Student: The target is a LytTR family DNA-binding domain-containing protein from Bacillales: MTVKTEDKTLFINPEDIDYIEGAEGKVNIHFNNESFKADYTLNELEEKLKVYGFYRCHRSYIINLQKVTEMITWSKNSYSIKIDGLENTFVPLSRNRVKEIQGYFNSHTVQFTEN

The starting binder is a nanobody: QVQLVESGGGSVQAGGSLRLSCAASGVTFFLVKMGWFRQAPGKQREFVAAITANGGKTYYADSVKGRFTITRDNAKNTMYLQMDSLKPEDTAVYYCNAVILTESGDLNNYWGQGTQVTVSS

Here is the predicted structure of the unmutated complex.
């Protein structure tokens, strides 16, 4: 897909995108351990990327489901998603999406909690 | 409507092999992940193996790692579980699972009806 940044237009393979974040009125695409400002809204990117398995996990975040590794529970109301290869990144997960993400991870989350 | 159909179950002696298949039909958007779970009598359902839609990642329970291999055929929306070096402890009903991202942006889980695998000593 083609992505407009401040300086140029990039061609990005959607499978290489890690996650997308909206912060301070700007939308950033995280790709190849870099961050690029995108000339799109989060809603626009959500619609464009749904066909590639991208999921709006939080009002300010979209994740690539092909790259997620685990869900972390910090407290009753605080949750994060981990993405493969991004050890220092914790993507917020909205409380109302937790049940769906638990269902997603139930297809393999039991492998991490051995009896 | 999404349907998952398992096949390939049966009875074998210990040390034998079986290959399970799961065909997904009625998938209307994005099939994110497929996997296998199993349930032996009197036990809770347990994870066996999973594979992502693009085939980039596979996951295995420790009890089957090195003996079972999960693969998929994207053209047929079918996943396979090759089970080698089978043990009596592998005796269970095996269930196919699929996680699908819907057009509305929701994630849904779907399950097959199960196929019996019996391993005799």
């Amino acid at each position: 897909m083609t992505v407009k940044t401040e300086d140029k237009t990039l061609f990005i393979n959607p499978e290489d995108i890690d996650y997308i974040e909206g912060a301070e009125g700007k939308v950033n695409i995280h790709f190849n351990n870099e961050s690029f400002k995108a000339d799109y809204t989060l809603n626009e990117l959500e619609e464009k990327l749904k066909v590639y398995g991208f999921y709006r996990c939080h009002r300010s975040y979209i994740i690539n489901l092909q790259k997620v590794t685990e869900m972390i529970t910090w407290s009753k109301n605080s949750y994060s998603i981990k993405i493969d290869g991004l050890e220092n990144t914790f993507v917020p997960l909205s409380r109302n999406r937790v049940k769906e993400i638990q269902g997603y991870f139930n297809s393999h989350t039991v492998q991490f909690t051995e009896n | 409507q999404v349907q998952l159909v398992e096949s390939g179950g049966g009875s074998v002696q210990a040390g034998g092999s079986l290959r399970l298949s799961c065909a997904a039909s009625g998938v209307t958007f994005f099939l994110v992940k497929m996997g296998w779970f199993r349930q032996a009598p009197g036990k809770q359902r347990e994870f066996v193996a999973a594979i992502t839609a693009n085939g980039g990642k596979t996951y295995y329970a420790d009890s089957v790692k090195g003996r079972f291999t999960i693969t998929r055929d994207n053209a047929k929306n079918t996943m396979y579980l090759q089970m080698d070096s089978l043990k009596p402890e592998d005796t269970a009903v095996y269930y196919c699972n699929a996680v699908i991202l819907t057009e509305s942006g929701d994630l849904n889980n779907y399950w097959g009806q199960g196929t019996q695998v019996t391993v005799s000593s």

Numbering runs sequentially along each chain, without an antibody scheme. Where do they meet?

Tutor: The target offers helical Lys50, Arg97, Glu100 and Tyr104, strand residues Tyr55 and Asp84, and loops spanning Val51 to Gly53 and Leu65 to Val68. All three binder CDR loops and some framework take part. Every structure and effect on binding here is computed, not measured. We compare each variant with the parent, the best design so far.

Student: How do K57L and D106S affect the thermodynamic favourability of binding?

Tutor: It is predicted to rise, making this the parent. In CDR2, Leu57 trades a salt bridge with target Asp84 for packing against Asp84 and Lys67. In CDR3, Ser106 gives up a salt bridge to target Arg97 but removes a negative charge beside Glu100. Either mutation could be responsible.

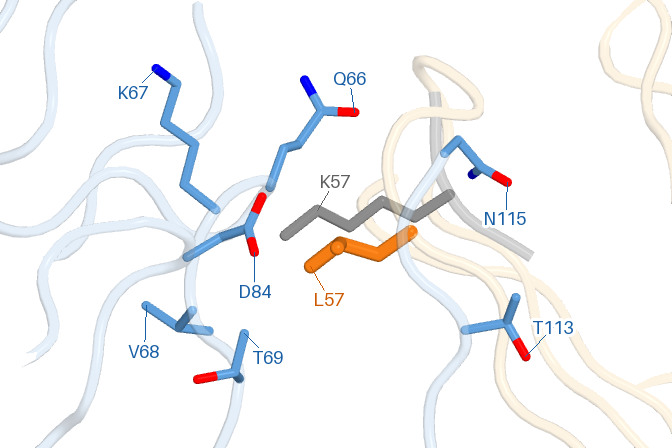
K57L near target Lys67 and Asp84, with the old side chain gray, the new orange and target residues blue. In every panel, a dashed line is a polar contact in that particular model; the description keeps to bonds found in a majority of the models.

Student: Would Y59D, L101Q, G105T and N109L be a gain or a loss?

Tutor: A large predicted loss, with no reliable binding position. The parent's Tyr59 hydrogen-bonds to the target's Val68 backbone, and its Leu101 rests against Lys50 and Gly53. Disturbing either could matter.

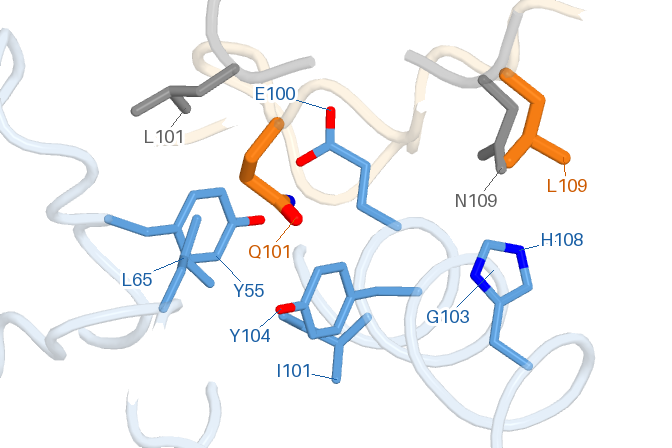
L101Q and N109L on the parent's pose, near target Tyr55, Leu65 and Gly103.

Student: True or false: the F29V, T52A variant binds less tightly than the parent.

Tutor: True, as modelled. Val29 in CDR1 keeps phenylalanine's contacts with target Lys50 and Val51, but Ala52 loses threonine's contact with Gln66. The binder shifts, and its Leu57 leaves the target, suggesting poorer seating of CDR2.

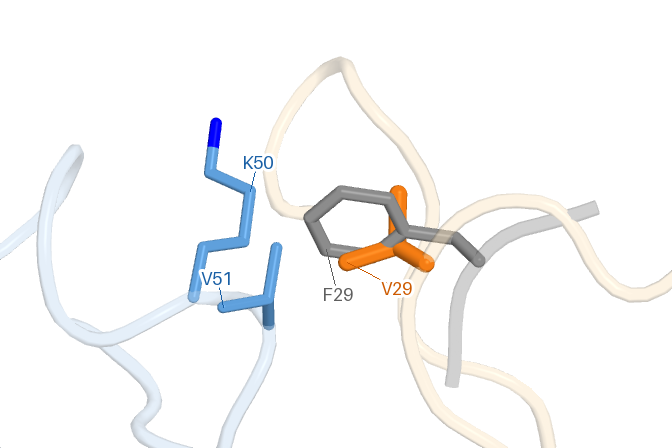
F29V beside target Lys50 and Val51.

Student: What do V32Q and L101P do to favourability?

Tutor: The prediction drops sharply, and no dependable complex emerges. Glutamine puts a polar group where Val32 meets target Leu65 and Tyr104, while proline constrains the CDR3 backbone. Both are plausible causes.

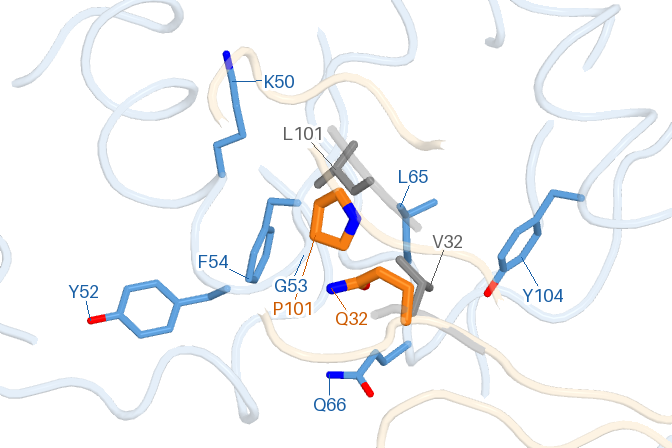
V32Q and L101P on the parent's pose, near target Gly53, Leu65 and Tyr104.

Student: Are L101A and S106G a gain or a loss?

Tutor: A heavy computed loss, again without a trustworthy placement. Alanine removes most of the side chain lying against target Lys50 and Gly53. Ser106 only grazes target Glu100, but glycine might loosen the loop.

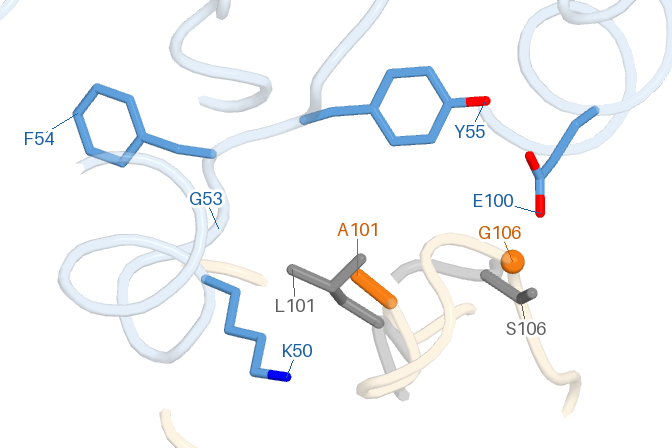
L101A and S106G near target Lys50, Gly53 and Glu100.

Student: True or false: F29D weakens binding.

Tutor: False; predicted binding tightens, and this becomes the parent. Phe29 lies against target Lys50 and Val51, whereas Asp29 makes no lasting contact. The contacts don't explain the gain, but the ring appears dispensable.

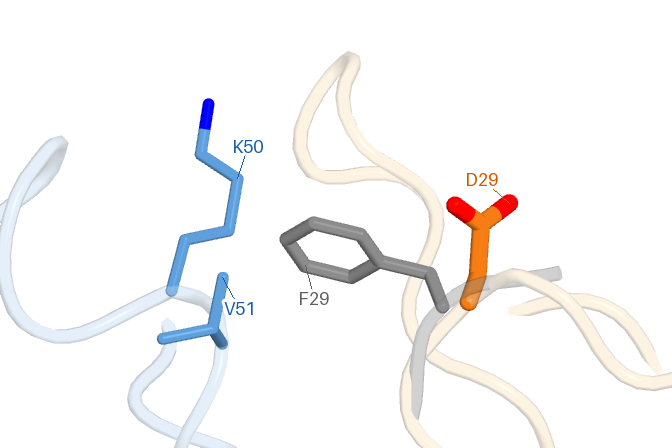
F29D near target Lys50 and Val51.

Student: How does favourability respond to S104D?

Tutor: It falls in the model. Both serine and aspartate only brush target Lys50, so a nearby opposite charge yields no salt bridge. The cause of the decline is unclear.

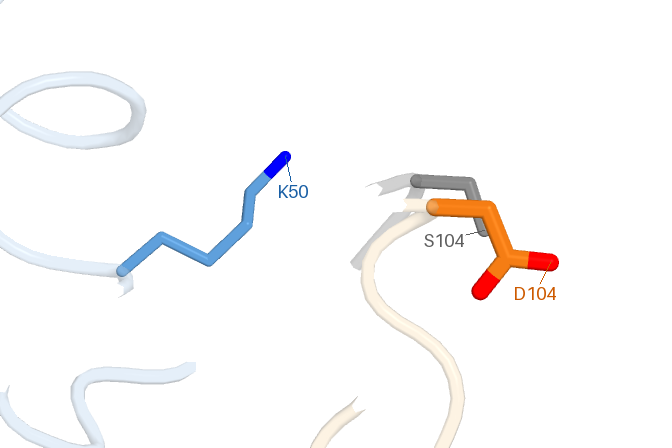
S104D near target Lys50.

Student: Gain or loss for T52V, N54Y, L57M and L101N?

Tutor: Neither, by prediction, so the parent stays. Val52 and Tyr54 keep hold of target Gln66, and Tyr54 adds packing on Glu15 and Tyr52, while Met57 loses leucine's contacts. Asn101 still meets target Lys50 and hydrogen-bonds to the Phe54 backbone, perhaps explaining why a polar residue is tolerated here.

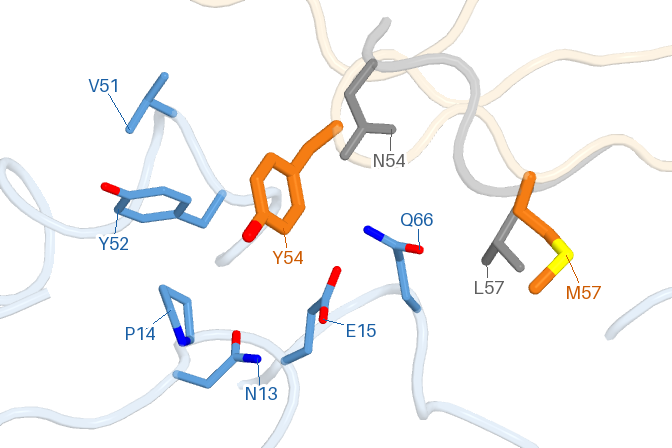
N54Y and L57M, with the parent laid onto the new pose, near target Glu15, Tyr52 and Gln66.

Student: True or false: V32A, A53S, G56K and I100L together loosen binding.

Tutor: False; it is expected to strengthen, and all four carry forward. Ala32 keeps target Leu65 but releases Tyr104, and binder Leu101 now reaches Leu65, possibly using the freed space. Ser53 loses a backbone hydrogen bond to target Gln66, while Lys56 and Leu100 make no stable target contact. The credit can't be divided.

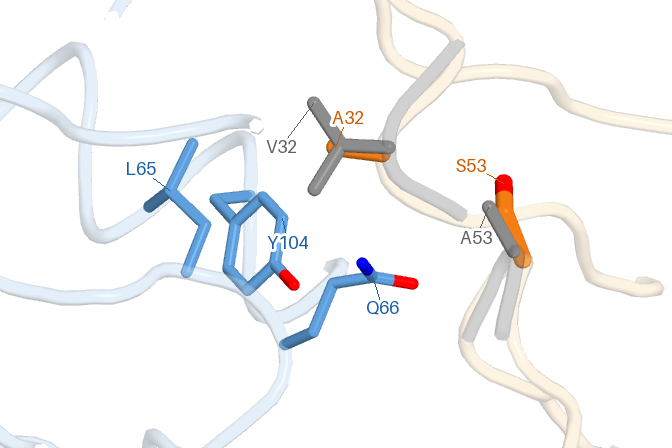
V32A and A53S near target Leu65, Gln66 and Tyr104.

Student: How is favourability affected by L31I, L57R, V99I and S106D?

Tutor: It is predicted to decrease. Arg57 and Asp106 restore salt bridges to target Asp84 and Arg97, but Asp106 again sits near Glu100, and binder Tyr59 loses its hydrogen bond. Ile31 stays off the target and Ile99 keeps target Tyr104. Exposed salt bridges may not repay the cost of shedding water.

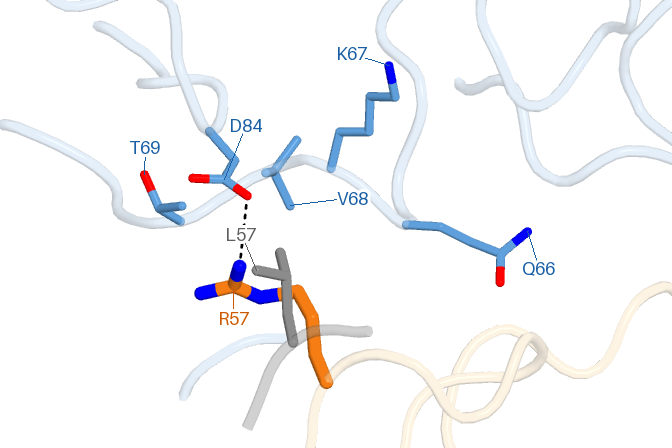
L57R near target Lys67 and Asp84.

Student: Would K33T be a gain or a loss?

Tutor: A severe predicted loss, leaving no credible pose. Lys33 in CDR1 lies along target Tyr104 and hydrogen-bonds to its backbone. Threonine is probably too short to do both jobs.

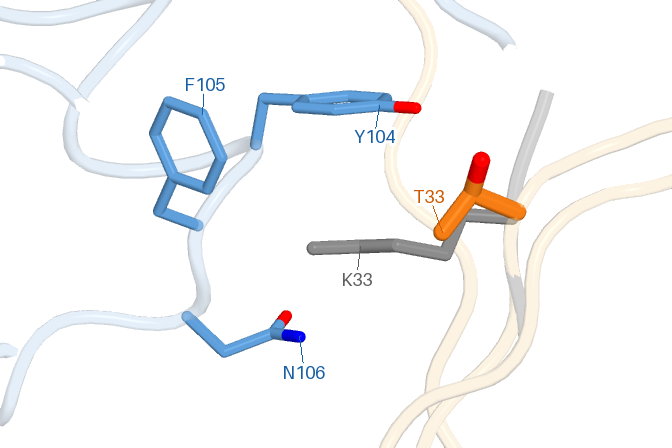
K33T on the parent's pose, near target Tyr104, Phe105 and Asn106.

Student: True or false: F30W binds less tightly.

Tutor: True, far less tightly in the model. Trp30 keeps phenylalanine's contacts with target Tyr52, Gly53 and Gln66 and adds Leu65. However, binder Leu101 loses Leu65 and binder Thr52 loses Gln66, so the larger ring seems to crowd its neighbours.

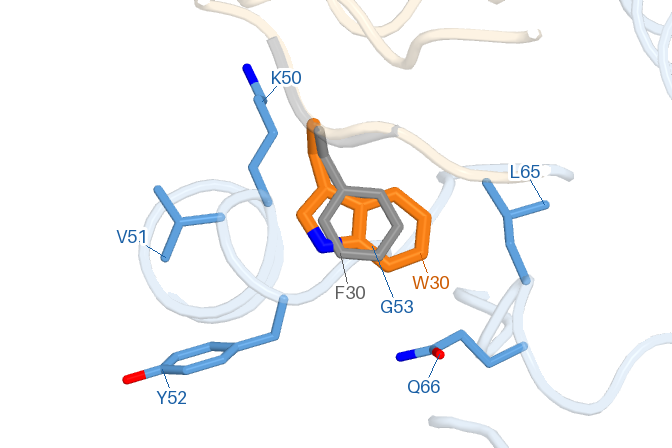
F30W among target Tyr52, Gly53, Leu65 and Gln66.

Student: Where does favourability go with F30M, A32N, Y59W and S106N?

Tutor: Down, as computed. Met30 gives up the ring's packing and only skims target Val51, and Trp59 loses the hydrogen bond to Val68. Asn32 gains a backbone hydrogen bond to target Gln66, apparently too little compensation, while Asn106 stays peripheral.

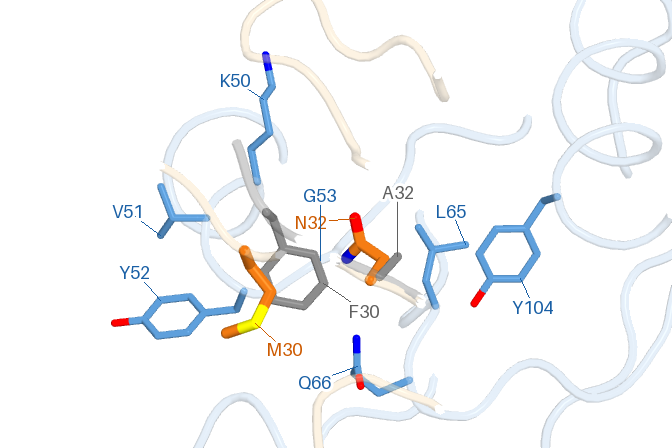
F30M and A32N near target Val51, Tyr52, Leu65 and Gln66.

Student: Do N54Y, V99L, S104R and S106Y bring a gain or a loss?

Tutor: A large modelled loss. Tyr106 packs on target Glu100, Leu99 keeps Tyr104, and Arg104 hardly reaches Lys50. Tyr54 loses the backbone hydrogen bond to target Gln66, and binder Thr52 and Leu57 lose their packing. Tyr54 is tolerated in an earlier combination, so context probably matters.

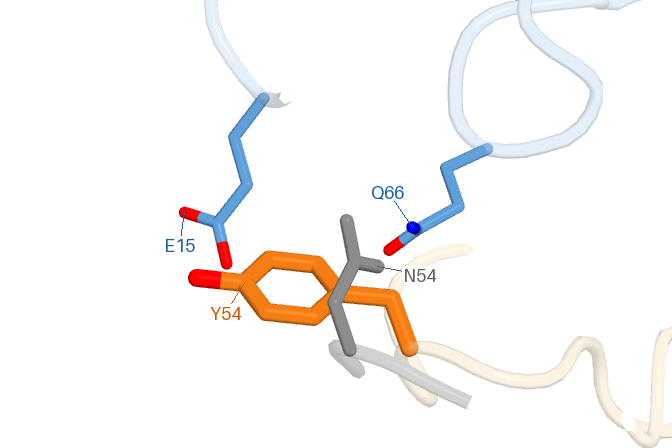
N54Y near target Glu15 and Gln66.

Student: True or false: S53D, L57I, S104A and G105Y reduce affinity.

Tutor: True, by prediction. Ile57 preserves leucine's contacts, Asp53 stays marginal, and Ala104 leaves the target. Tyr105 adds packing on target Glu46 and Lys50 and a backbone hydrogen bond to Arg97. Yet binder Thr52 and Leu101 lose Gln66 and Leu65 respectively, perhaps trading central contacts for outer ones.

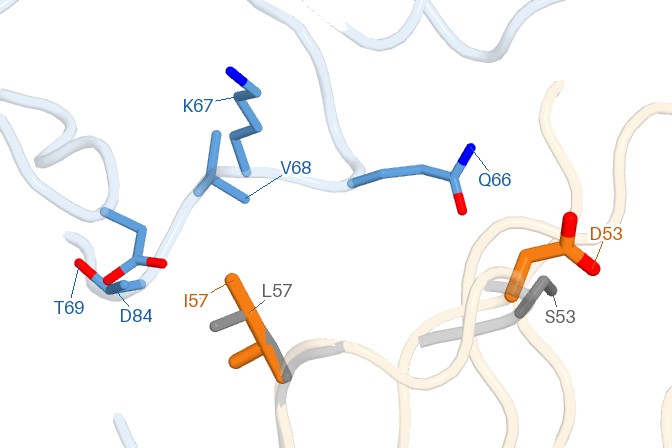
L57I and S53D near target Gln66, Lys67 and Asp84.

Student: How do L57N and L107I affect favourability?

Tutor: It is expected to fall steeply. Asn57 swaps packing on target Lys67 and Asp84 for a hydrogen bond to the Gln66 backbone, and binder Tyr59 loses its bond to Val68. Ile107 keeps target Tyr55, Glu100 and Tyr104 and adds Leu65. That casts suspicion on Asn57, though isoleucine's branching could also fit poorly.

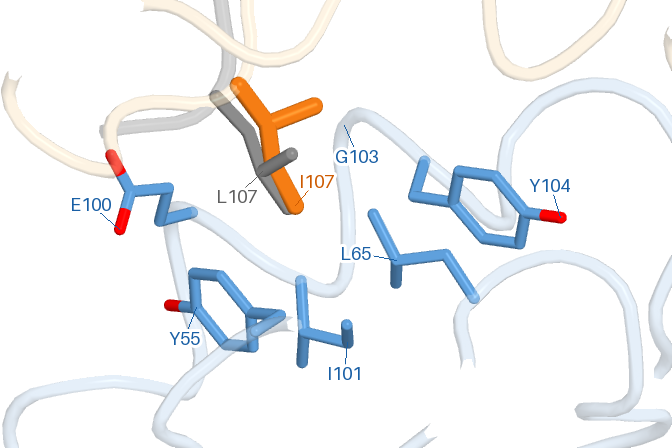
L107I among target Tyr55, Leu65, Glu100 and Tyr104.

Student: V99S with N109L: gain or loss?

Tutor: A predicted loss, though the contacts hardly change. Ser99 still meets target Tyr104, and Leu109, like asparagine, only grazes Gly103 and Asn106. Serine may offer the aromatic ring a poorer surface than valine does.

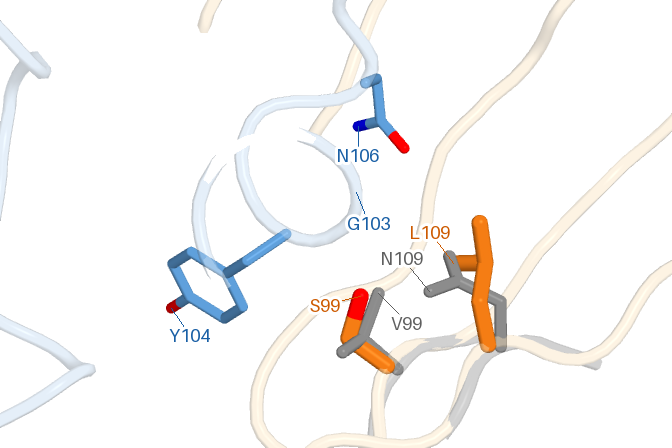
V99S and N109L near target Gly103, Tyr104 and Asn106.

Student: True or false: L101V, E103D, G105A and L107P weaken binding.

Tutor: True; predicted binding is much weaker, with no convincing pose. The parent's leucines cover target Leu65, Tyr55 and Tyr104, and its Glu103 backbone hydrogen-bonds to Lys50. Shorter side chains and a proline may undo that arrangement.

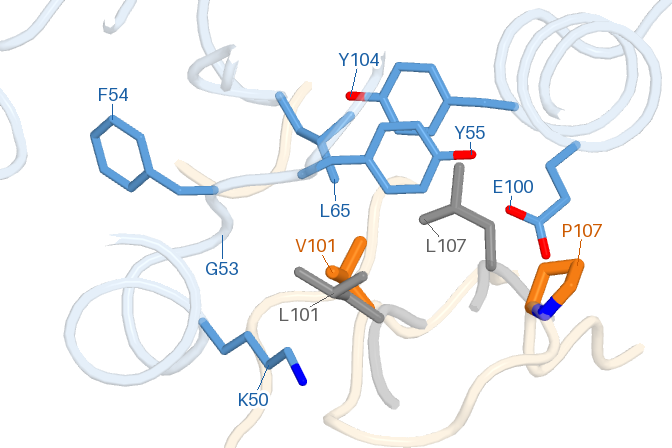
L101V and L107P on the parent's pose, near target Tyr55, Leu65 and Tyr104.

Student: Which design is best overall?

Tutor: The one carrying F29D, V32A, A53S, G56K, K57L, I100L and D106S, predicted to bind far better than the start: QVQLVESGGGSVQAGGSLRLSCAASGVTDFLAKMGWFRQAPGKQREFVAAITSNGKLTYYADSVKGRFTITRDNAKNTMYLQMDSLKPEDTAVYYCNAVLLTESGSLNNYWGQGTQVTVSS

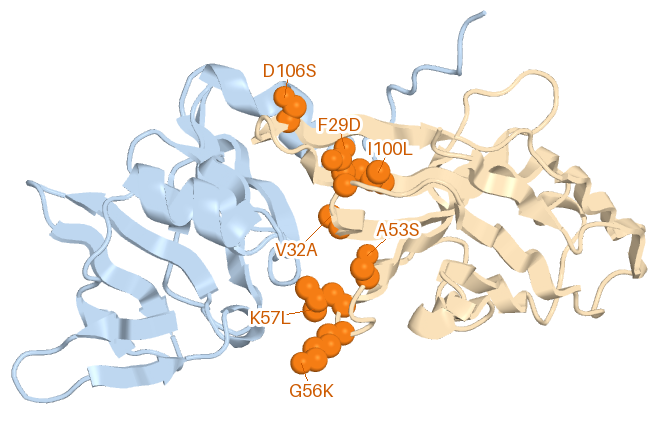
The final complex, with the target pale blue, the binder pale orange and side chains that differ from the start as orange spheres.

Student: So what does this target want?

Tutor: The predictions favor a snug, largely nonpolar fit secured by backbone hydrogen bonds. The clearest preferences, from single mutations, are binder Lys33 reaching along target Tyr104, Phe30 against target Tyr52, Gly53 and Gln66, and aspartate over phenylalanine at binder position 29.

Combined mutations suggest more tentatively that the binder needs a small residue at 32 and leucines at 101 and 107 over target Leu65 and Tyr55, with Val99 against target Tyr104. In CDR2, Thr52 and Asn54 hold target Gln66, Leu57 covers target Lys67 and Asp84, and Tyr59 bonds to target Val68. Framework Phe37, Arg45, Tyr95 and Trp111 meet target Val110 or Phe112, but are untested.

The predictions discourage shortening binder Lys33, enlarging Phe30, placing aspartate at 104 and, less certainly, putting prolines in CDR3 or restoring salt bridges at 57 and 106. Extra contacts seem a poor bargain when they displace existing packing.